Side-chain changes in a nanobody against a Streptomyces toxin

The target was a toxin from Streptomyces: MPVDLTGTCLTLDDGHPAVRFTRTYDHPADRVWQFVTDPDELEQWFPFRAEMELRPGGTIRFSGPDVPEFTGRVLAIDPPRHLSFEWGGDELHFDLEAVAERRTRFTLTNVLGEANTAARNGAGWEVCLGALDAKARGERFEGSHTGPSASWKEYYAGYLDAGAPSGAPVPGLD

The starting nanobody was: EVQLVESGGGVVQPGGSLRLSCVASRITSPLPVMAWYRQTPGNQRDWLATIIKEGGTRYADSVKGRFTVSRDNAKNTVYLQMNSLRPEDTALYYCRDPAFMYWGQGTLVTVSS

Computed backbone of the complex, before any changes:
Amino acid sequence: MPVDLTGTCLTLDDGHPAVRFTRTYDHPADRVWQFVTDPDELEQWFPFRAEMELRPGGTIRFSGPDVPEFTGRVLAIDPPRHLSFEWGGDELHFDLEAVAERRTRFTLTNVLGEANTAARNGAGWEVCLGALDAKARGERFEGSHTGPSASWKEYYAGYLDAGAPSGAPVPGLD
Amino acid sequence: EVQLVESGGGVVQPGGSLRLSCVASRITSPLPVMAWYRQTPGNQRDWLATIIKEGGTRYADSVKGRFTVSRDNAKNTVYLQMNSLRPEDTALYYCRDPAFMYWGQGTLVTVSS
Repeated sequence: MPVDLTGTCLTLDDGHPAVRFTRTYDHPADRVWQFVTDPDELEQWFPFRAEMELRPGGTIRFSGPDVPEFTGRVLAIDPPRHLSFEWGGDELHFDLEAVAERRTRFTLTNVLGEANTAARNGAGWEVCLGALDAKARGERFEGSHTGPSASWKEYYAGYLDAGAPSGAPVPGLD
Repeated sequence: EVQLVESGGGVVQPGGSLRLSCVASRITSPLPVMAWYRQTPGNQRDWLATIIKEGGTRYADSVKGRFTVSRDNAKNTVYLQMNSLRPEDTALYYCRDPAFMYWGQGTLVTVSS
């Protein structure tokens, strides 16, 4: 069954490849900020628990079940509107815009260290943001945002069909 | 398609050694976290070892001292060196990037006399 994609693959003005997602949540910006910066909130949708020193140059400590701690660094922060940070050779940018008193637009931009990770990462964020969507509605997320996922395979196929870079052989160019 | 590809499995006698490999096909950037798991029929996958890009490692108690995880970042490849193998190590072995949600085919290790 084909799935609707919510992400966009793009090249940023500085030439870096990226995947980008936009969501609108029925919450004030301060609440959405908690969703995307508080370690207990992040753990419900983000691939890792992330404990952040929320200041420019602050250390972020990522962890998960059976994973040794690893780190990133806060690149820029302007609460409750912006956080960018290092993530495994990539950058993540979280941008929040209050579009009404109790409605916030959240934009996640994954600046890719390698263009050929676009389809893989796009599919991963589809699953993770599905968990954030459910959380924002006060609903239980069906499935796992960190484990094996049939949804991930469907999203990945969708990103390939949409032409997202993946490193996979291109039909007709073999 | 992009997938994690495990290789290096086979049949070995008790006390023997094998080296498993894991590569993310068509991705040149080192993956930040890679982990090894194994599964016997009818059981959940058991975590064995994890390695991060910077070289830090963590092991399950059941394999500590016998298994070593390592990586070659230039080849985007993670290895599991398995020594002093026992019949209970017989399993299908998988690698996984915990940040992404895909299991490969696995590689079969059979330890028998």

None of these binders was made or tested, so all structures and binding outcomes are predictions.

The first design put Val33Arg/Arg58Lys into the starting nanobody, the initial template. Val33 in CDR1 touched target Phe48, Val67 and Phe70, and Arg58 in CDR2 lay against target Pro68. The prediction: probably a much worse binder. No reliable complex emerged, plausibly because a long, charged arginine suited that hydrophobic patch poorly, though either change could have been responsible.

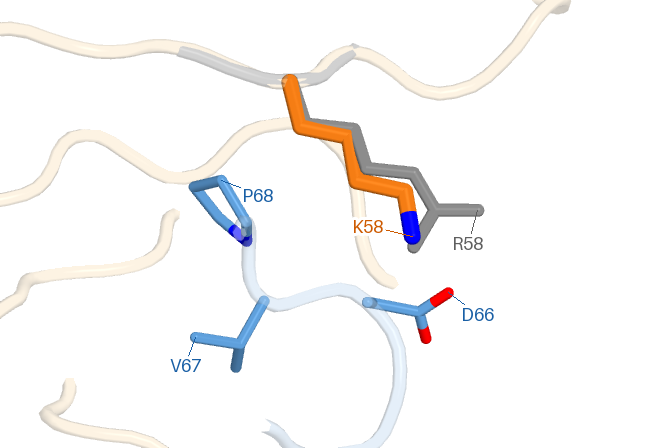
Arg58Lys overlaid on the template's pose near target Asp66, Val67 and Pro68, with the old side chain gray, the new one orange and target residues blue. Throughout, dashed lines are the polar contacts of just the one model drawn; a bond that most other predictions lack is treated as absent in the text.

Phe100Leu changed a CDR3 ring that contacted target Trp87, Arg120, Asn121 and Gly124. As a result, much of the predicted affinity was lost. The nanobody could not be placed confidently, suggesting that leucine could not replace the broad aromatic face.

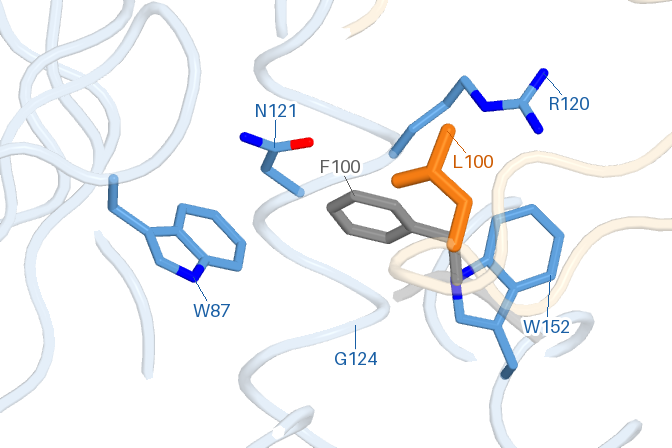
Phe100Leu beside target Trp87, Arg120 and Asn121.

Met101Phe replaced a CDR3 methionine lying against target Val127, His145, Thr146 and Gly147. The computed verdict was detrimental. The binding mode became uncertain; perhaps the rigid ring could not settle where flexible methionine had in this version of the loop.

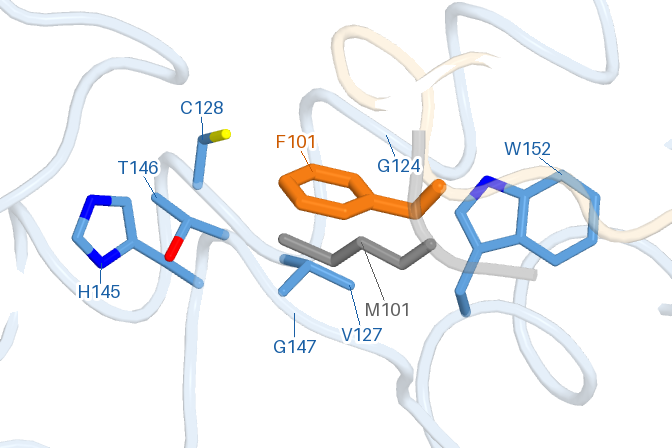
Met101Phe near target Val127, His145 and Thr146.

Ala99Met/Met101Phe paired that change with one at CDR3 Ala99, which touched only target Phe48. Honestly, this looked like an improvement in the model, and it became the template. Met99 reached target Phe48, Phe70, Trp87 and Gly88, while Phe101 settled against Pro47, Gly124, Cys128 and Trp152. Since Phe101 alone had hurt, Met99 made the difference here, possibly by anchoring the loop among the target's aromatic rings.

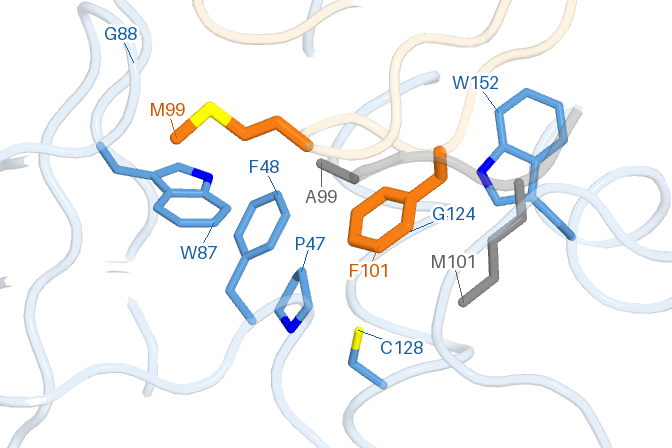
Ala99Met/Met101Phe among target Pro47, Phe48, Trp87 and Cys128.

Val33Asn/Phe101Leu altered the valine, now touching target Phe70, and the ring beside target Pro47 and Cys128. The model suggested that this severely hindered recognition. It gave no dependable structure, but added polarity at one hydrophobic contact and reduced bulk at another could both have hurt.

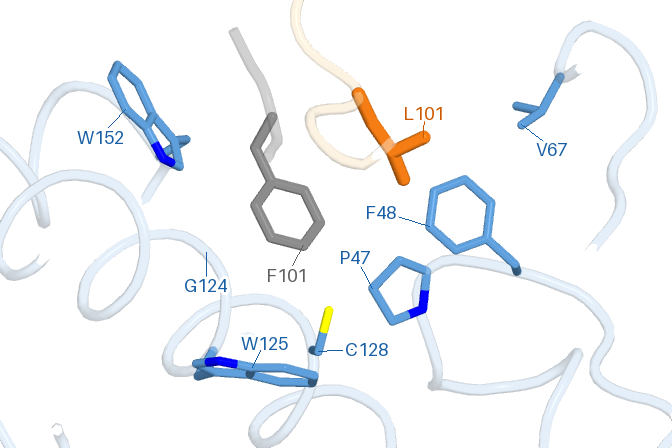
Phe101Leu near target Pro47, Gly124, Cys128 and Trp152.

Arg58Ala/Met99Ala came next. Arg58 now hydrogen-bonded to the target backbone at Gly64, Pro65 and Val67, while Met99 sat among the target's aromatics. Against the template, the variant was predicted to bind far more weakly. No convincing pose was found, echoing the earlier pairing of Ala99 with Phe101, although losing the arginine may have contributed.

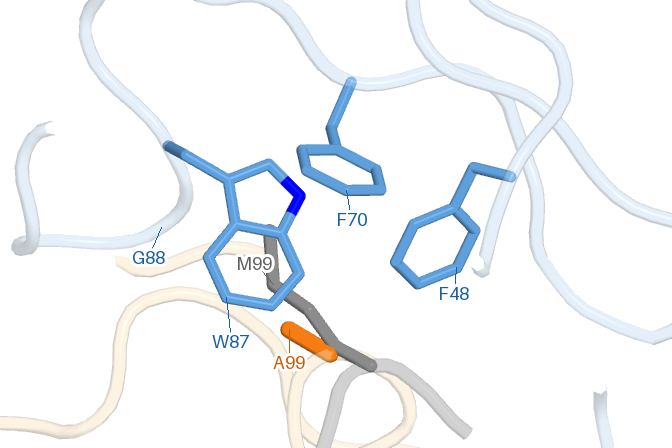
Met99Ala beside target Phe48, Phe70, Trp87 and Gly88.

Phe100Tyr added a hydroxyl to the ring then touching target Trp87, Gly88 and Asn121. The prediction: probably a much better binder, and the new template. Tyr100 hydrogen-bonded to target Trp87, Asp90 and Asn121, contacted Arg120 and Trp125, and bonded through its backbone to Trp152. The hydroxyl likely satisfied polar partners while the ring preserved packing. Elsewhere, nanobody Glu1 gained contacts with target Thr117 and Ala119, and Met99 lost those with Phe70 and Gly88.

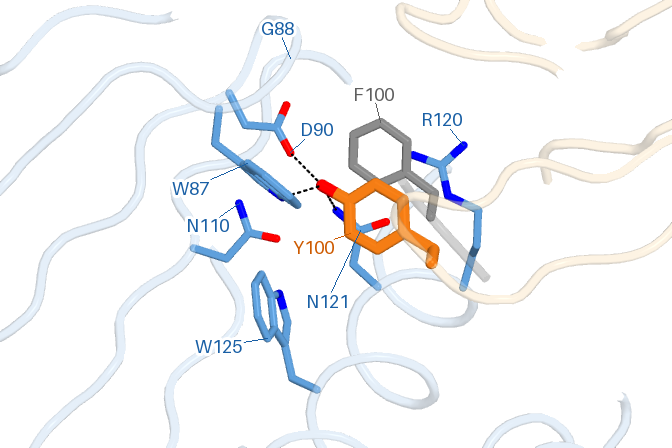
Phe100Tyr among target Trp87, Asp90, Asn121 and Trp125.

Arg58Val/Tyr100Arg changed both that tyrosine and the arginine running along the target's Gly64 to Pro68 loop. Predicted affinity fell as a result, and the pose shifted. Val58 still touched the loop but made no hydrogen bonds, and Arg100 merely rested against target Asp90. An opposite charge apparently did not recreate tyrosine's network, though both changes may have cost something.

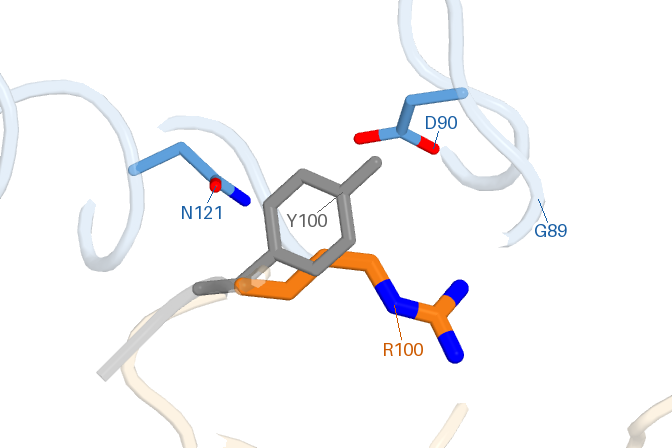
Tyr100Arg near target Asp90 and Asn121, with the template overlaid on the new pose.

Met99Phe swapped the methionine against target Phe48 and Trp87 for a ring. The computed verdict was strongly detrimental. There was no trustworthy pose to inspect, but this spot may need a hydrophobic chain that can bend between the target's rings.

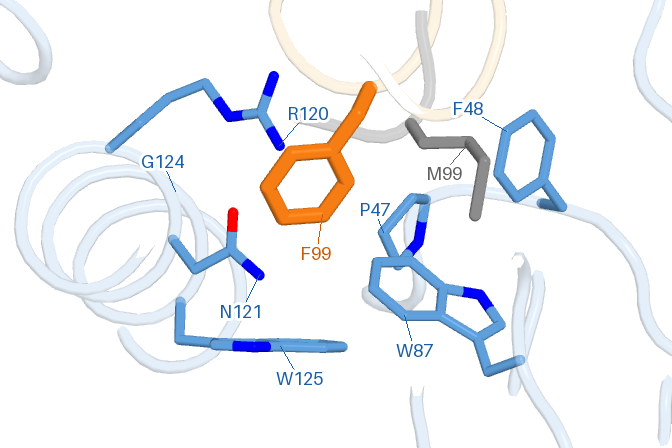
Met99Phe beside target Phe48, Trp87 and Trp125.

Ile27Tyr/Arg58Thr changed a CDR1 isoleucine touching target Glu114 and the arginine bonded to target Gly64 and Pro65. Frankly, the prediction looked like a big step backward. The complex was left unresolved. Threonine was probably too short for arginine's hydrogen bonds, and the tyrosine's effect could not be separated.

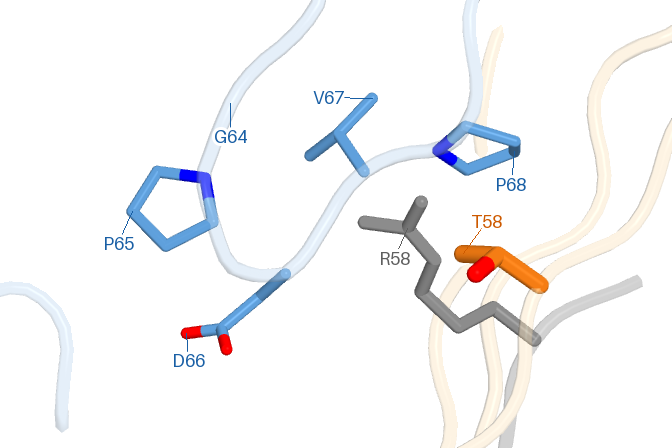
Arg58Thr along the target loop from Gly64 to Pro68.

Tyr100Gly/Phe101Leu replaced adjacent CDR3 rings, one bonded to target Trp87, Asp90 and Asn121, the other against Pro47, Gly124, Cys128 and His145. The model suggested that recognition suffered greatly. Gly100 only grazed the target, while Leu101 touched Gly124 and bonded through its backbone to Trp152. The lost packing and hydroxyl bonds probably explained the drop.

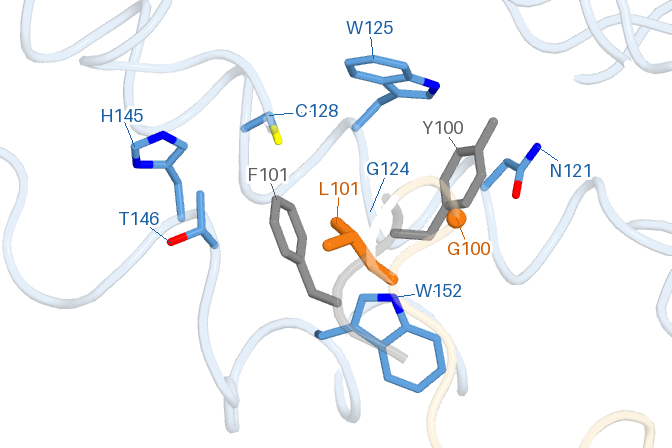
Tyr100Gly/Phe101Leu near target Asn121, Gly124, Cys128 and Trp152.

Arg58Trp/Asp97Gln altered the loop-binding arginine and a CDR3 aspartate that formed a salt bridge with target Arg120. Compared with the template, this design was expected to bind much more weakly. Its placement was unreliable. Neutral glutamine could not keep a salt bridge, and tryptophan offered fewer hydrogen-bond donors than arginine, so either may have mattered.

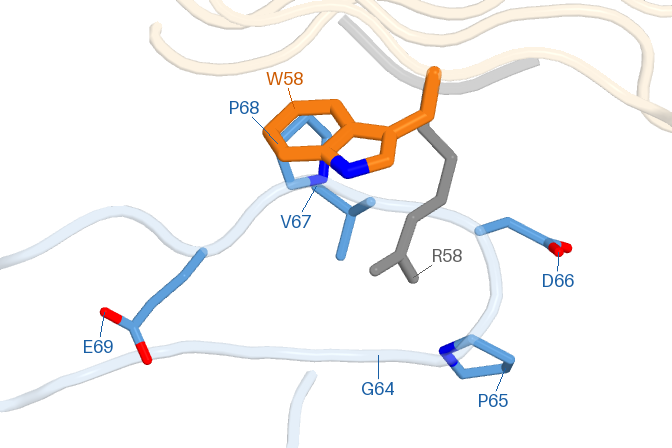
Arg58Trp overlaid on the template's pose beside target Gly64 through Glu69.

Ser29Asp/Tyr100Phe changed a CDR1 serine hydrogen-bonded to target Glu114 and the tyrosine bonded to target Trp87, Asp90 and Asn121. The prediction: probably a far worse binder. Asp29 hardly reached Glu114, and Phe100 touched Trp87 and Asn121 without hydrogen bonds. That fitted the hydroxyl's earlier benefit, and repulsion between the two acids may have added to the loss.

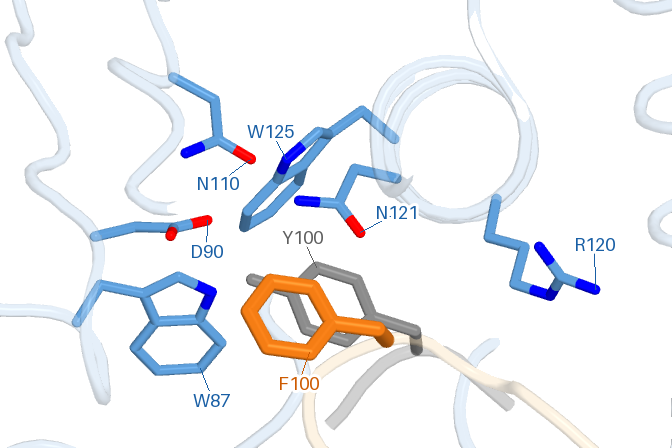
Tyr100Phe among target Trp87, Asp90 and Asn121.

Thr50Arg/Arg58His changed two CDR2 residues lying against target Val67 and Pro68, with Thr50 also bonding to the backbone of target Asp66. The result was a large loss of predicted affinity. No clear binding mode remained. Arginine may have crowded threonine's spot, while histidine may have lacked the reach of Arg58.

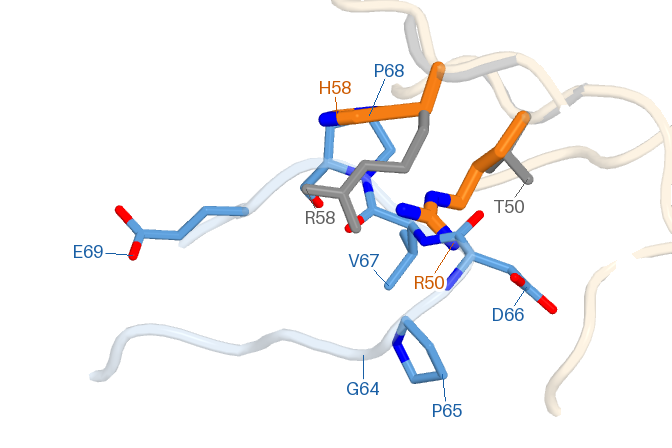
Thr50Arg/Arg58His overlaid on the template's pose near target Asp66, Val67 and Pro68.

Pro32Ile/Pro98Leu replaced a CDR1 proline touching target Gly88 and a CDR3 proline touching target Phe48. The computed verdict was beneficial, and this became the template. Ile32 kept Gly88 and added target Phe70, while Leu98 stayed on Phe48. Nanobody Glu1 moved from target Thr117 and Ala119 to Tyr156 and Ala168, and Val2 gained a backbone bond with target Ser166. Extra hydrophobic contact or freer loop backbones could explain the gain, but neither change was tried alone.

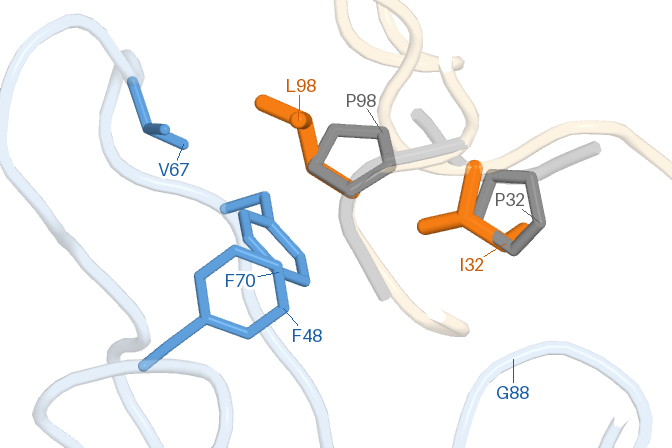
Pro32Ile/Pro98Leu beside target Phe48, Phe70 and Gly88.

Ile52Thr/Phe101Tyr altered a CDR2 isoleucine on target Pro68 and Phe70, and the ring against target Pro47, Gly124 and Cys128. Honestly, the modelled outcome looked like a major step backward. No pose was convincing. Both changes brought hydroxyls to largely nonpolar surfaces, where they may have lacked partners.

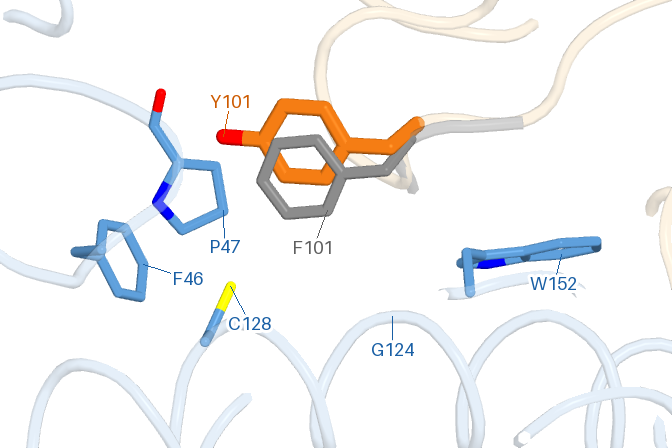
Phe101Tyr overlaid on the template's pose near target Pro47, Gly124 and Cys128.

Ile32Leu/Val33Asp changed CDR1 neighbors, the first touching target Phe70 and Gly88, the second Phe48 and Phe70. The model suggested that recognition was badly impaired. It could not position the nanobody reliably. Burying a charge against aromatic rings seemed the likelier cause, though leucine's different branching could also have counted.

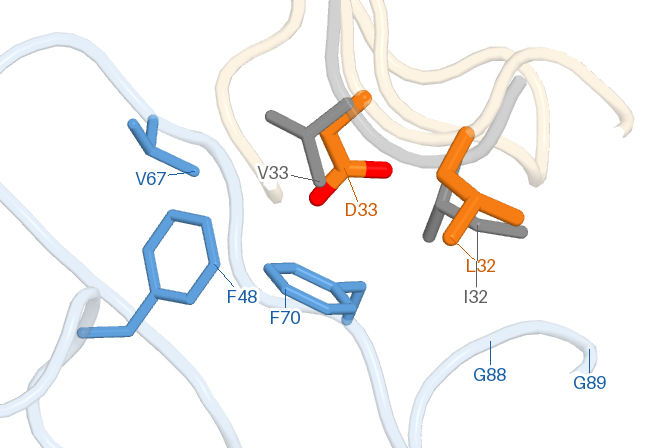
Ile32Leu/Val33Asp overlaid on the template's pose near target Phe48, Phe70 and Gly88.

The best design carried Pro32Ile/Pro98Leu/Ala99Met/Phe100Tyr/Met101Phe, had a confidently modelled interface, and was predicted to bind far better than the start: EVQLVESGGGVVQPGGSLRLSCVASRITSPLIVMAWYRQTPGNQRDWLATIIKEGGTRYADSVKGRFTVSRDNAKNTVYLQMNSLRPEDTALYYCRDLMYFYWGQGTLVTVSS

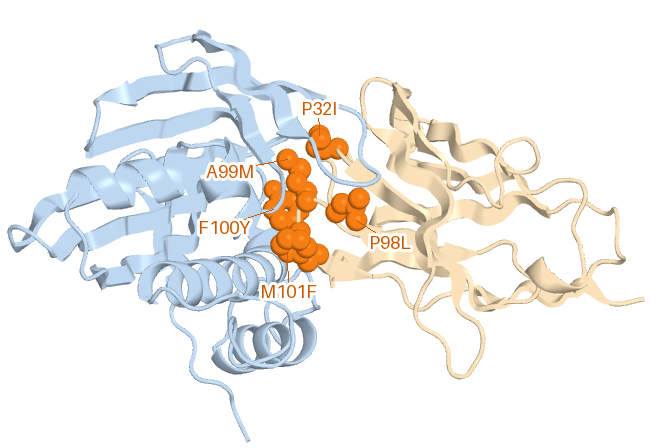
The whole final complex, with the target pale blue, the nanobody pale orange and side chains differing from the start as orange spheres.

For this target, the predictions favored an interface centered on CDR3: flexible, hydrophobic methionine at 99 against target Phe48 and Trp87, tyrosine at 100 bonding to Trp87 and Asp90, and, provided Met99 was present, phenylalanine at 101 against Pro47, Gly124 and Cys128. Around these, they favored aliphatic side chains at nanobody positions 32, 33, 52 and 98, covering target Phe48 and Phe70. The best design also kept Ser29 for target Glu114, Thr50 and Arg58 for the Asp66 to Pro68 loop, and Asp97, although these were only ever changed in pairs.

The predictions argued most directly against a phenylalanine ring at 99 or leucine at 100. Paired changes also cautioned against polar or charged residues at 33 and 52, an acid at 29, leucine or tyrosine at 101, and giving up the hydrogen bonds at 50, 58 or 100.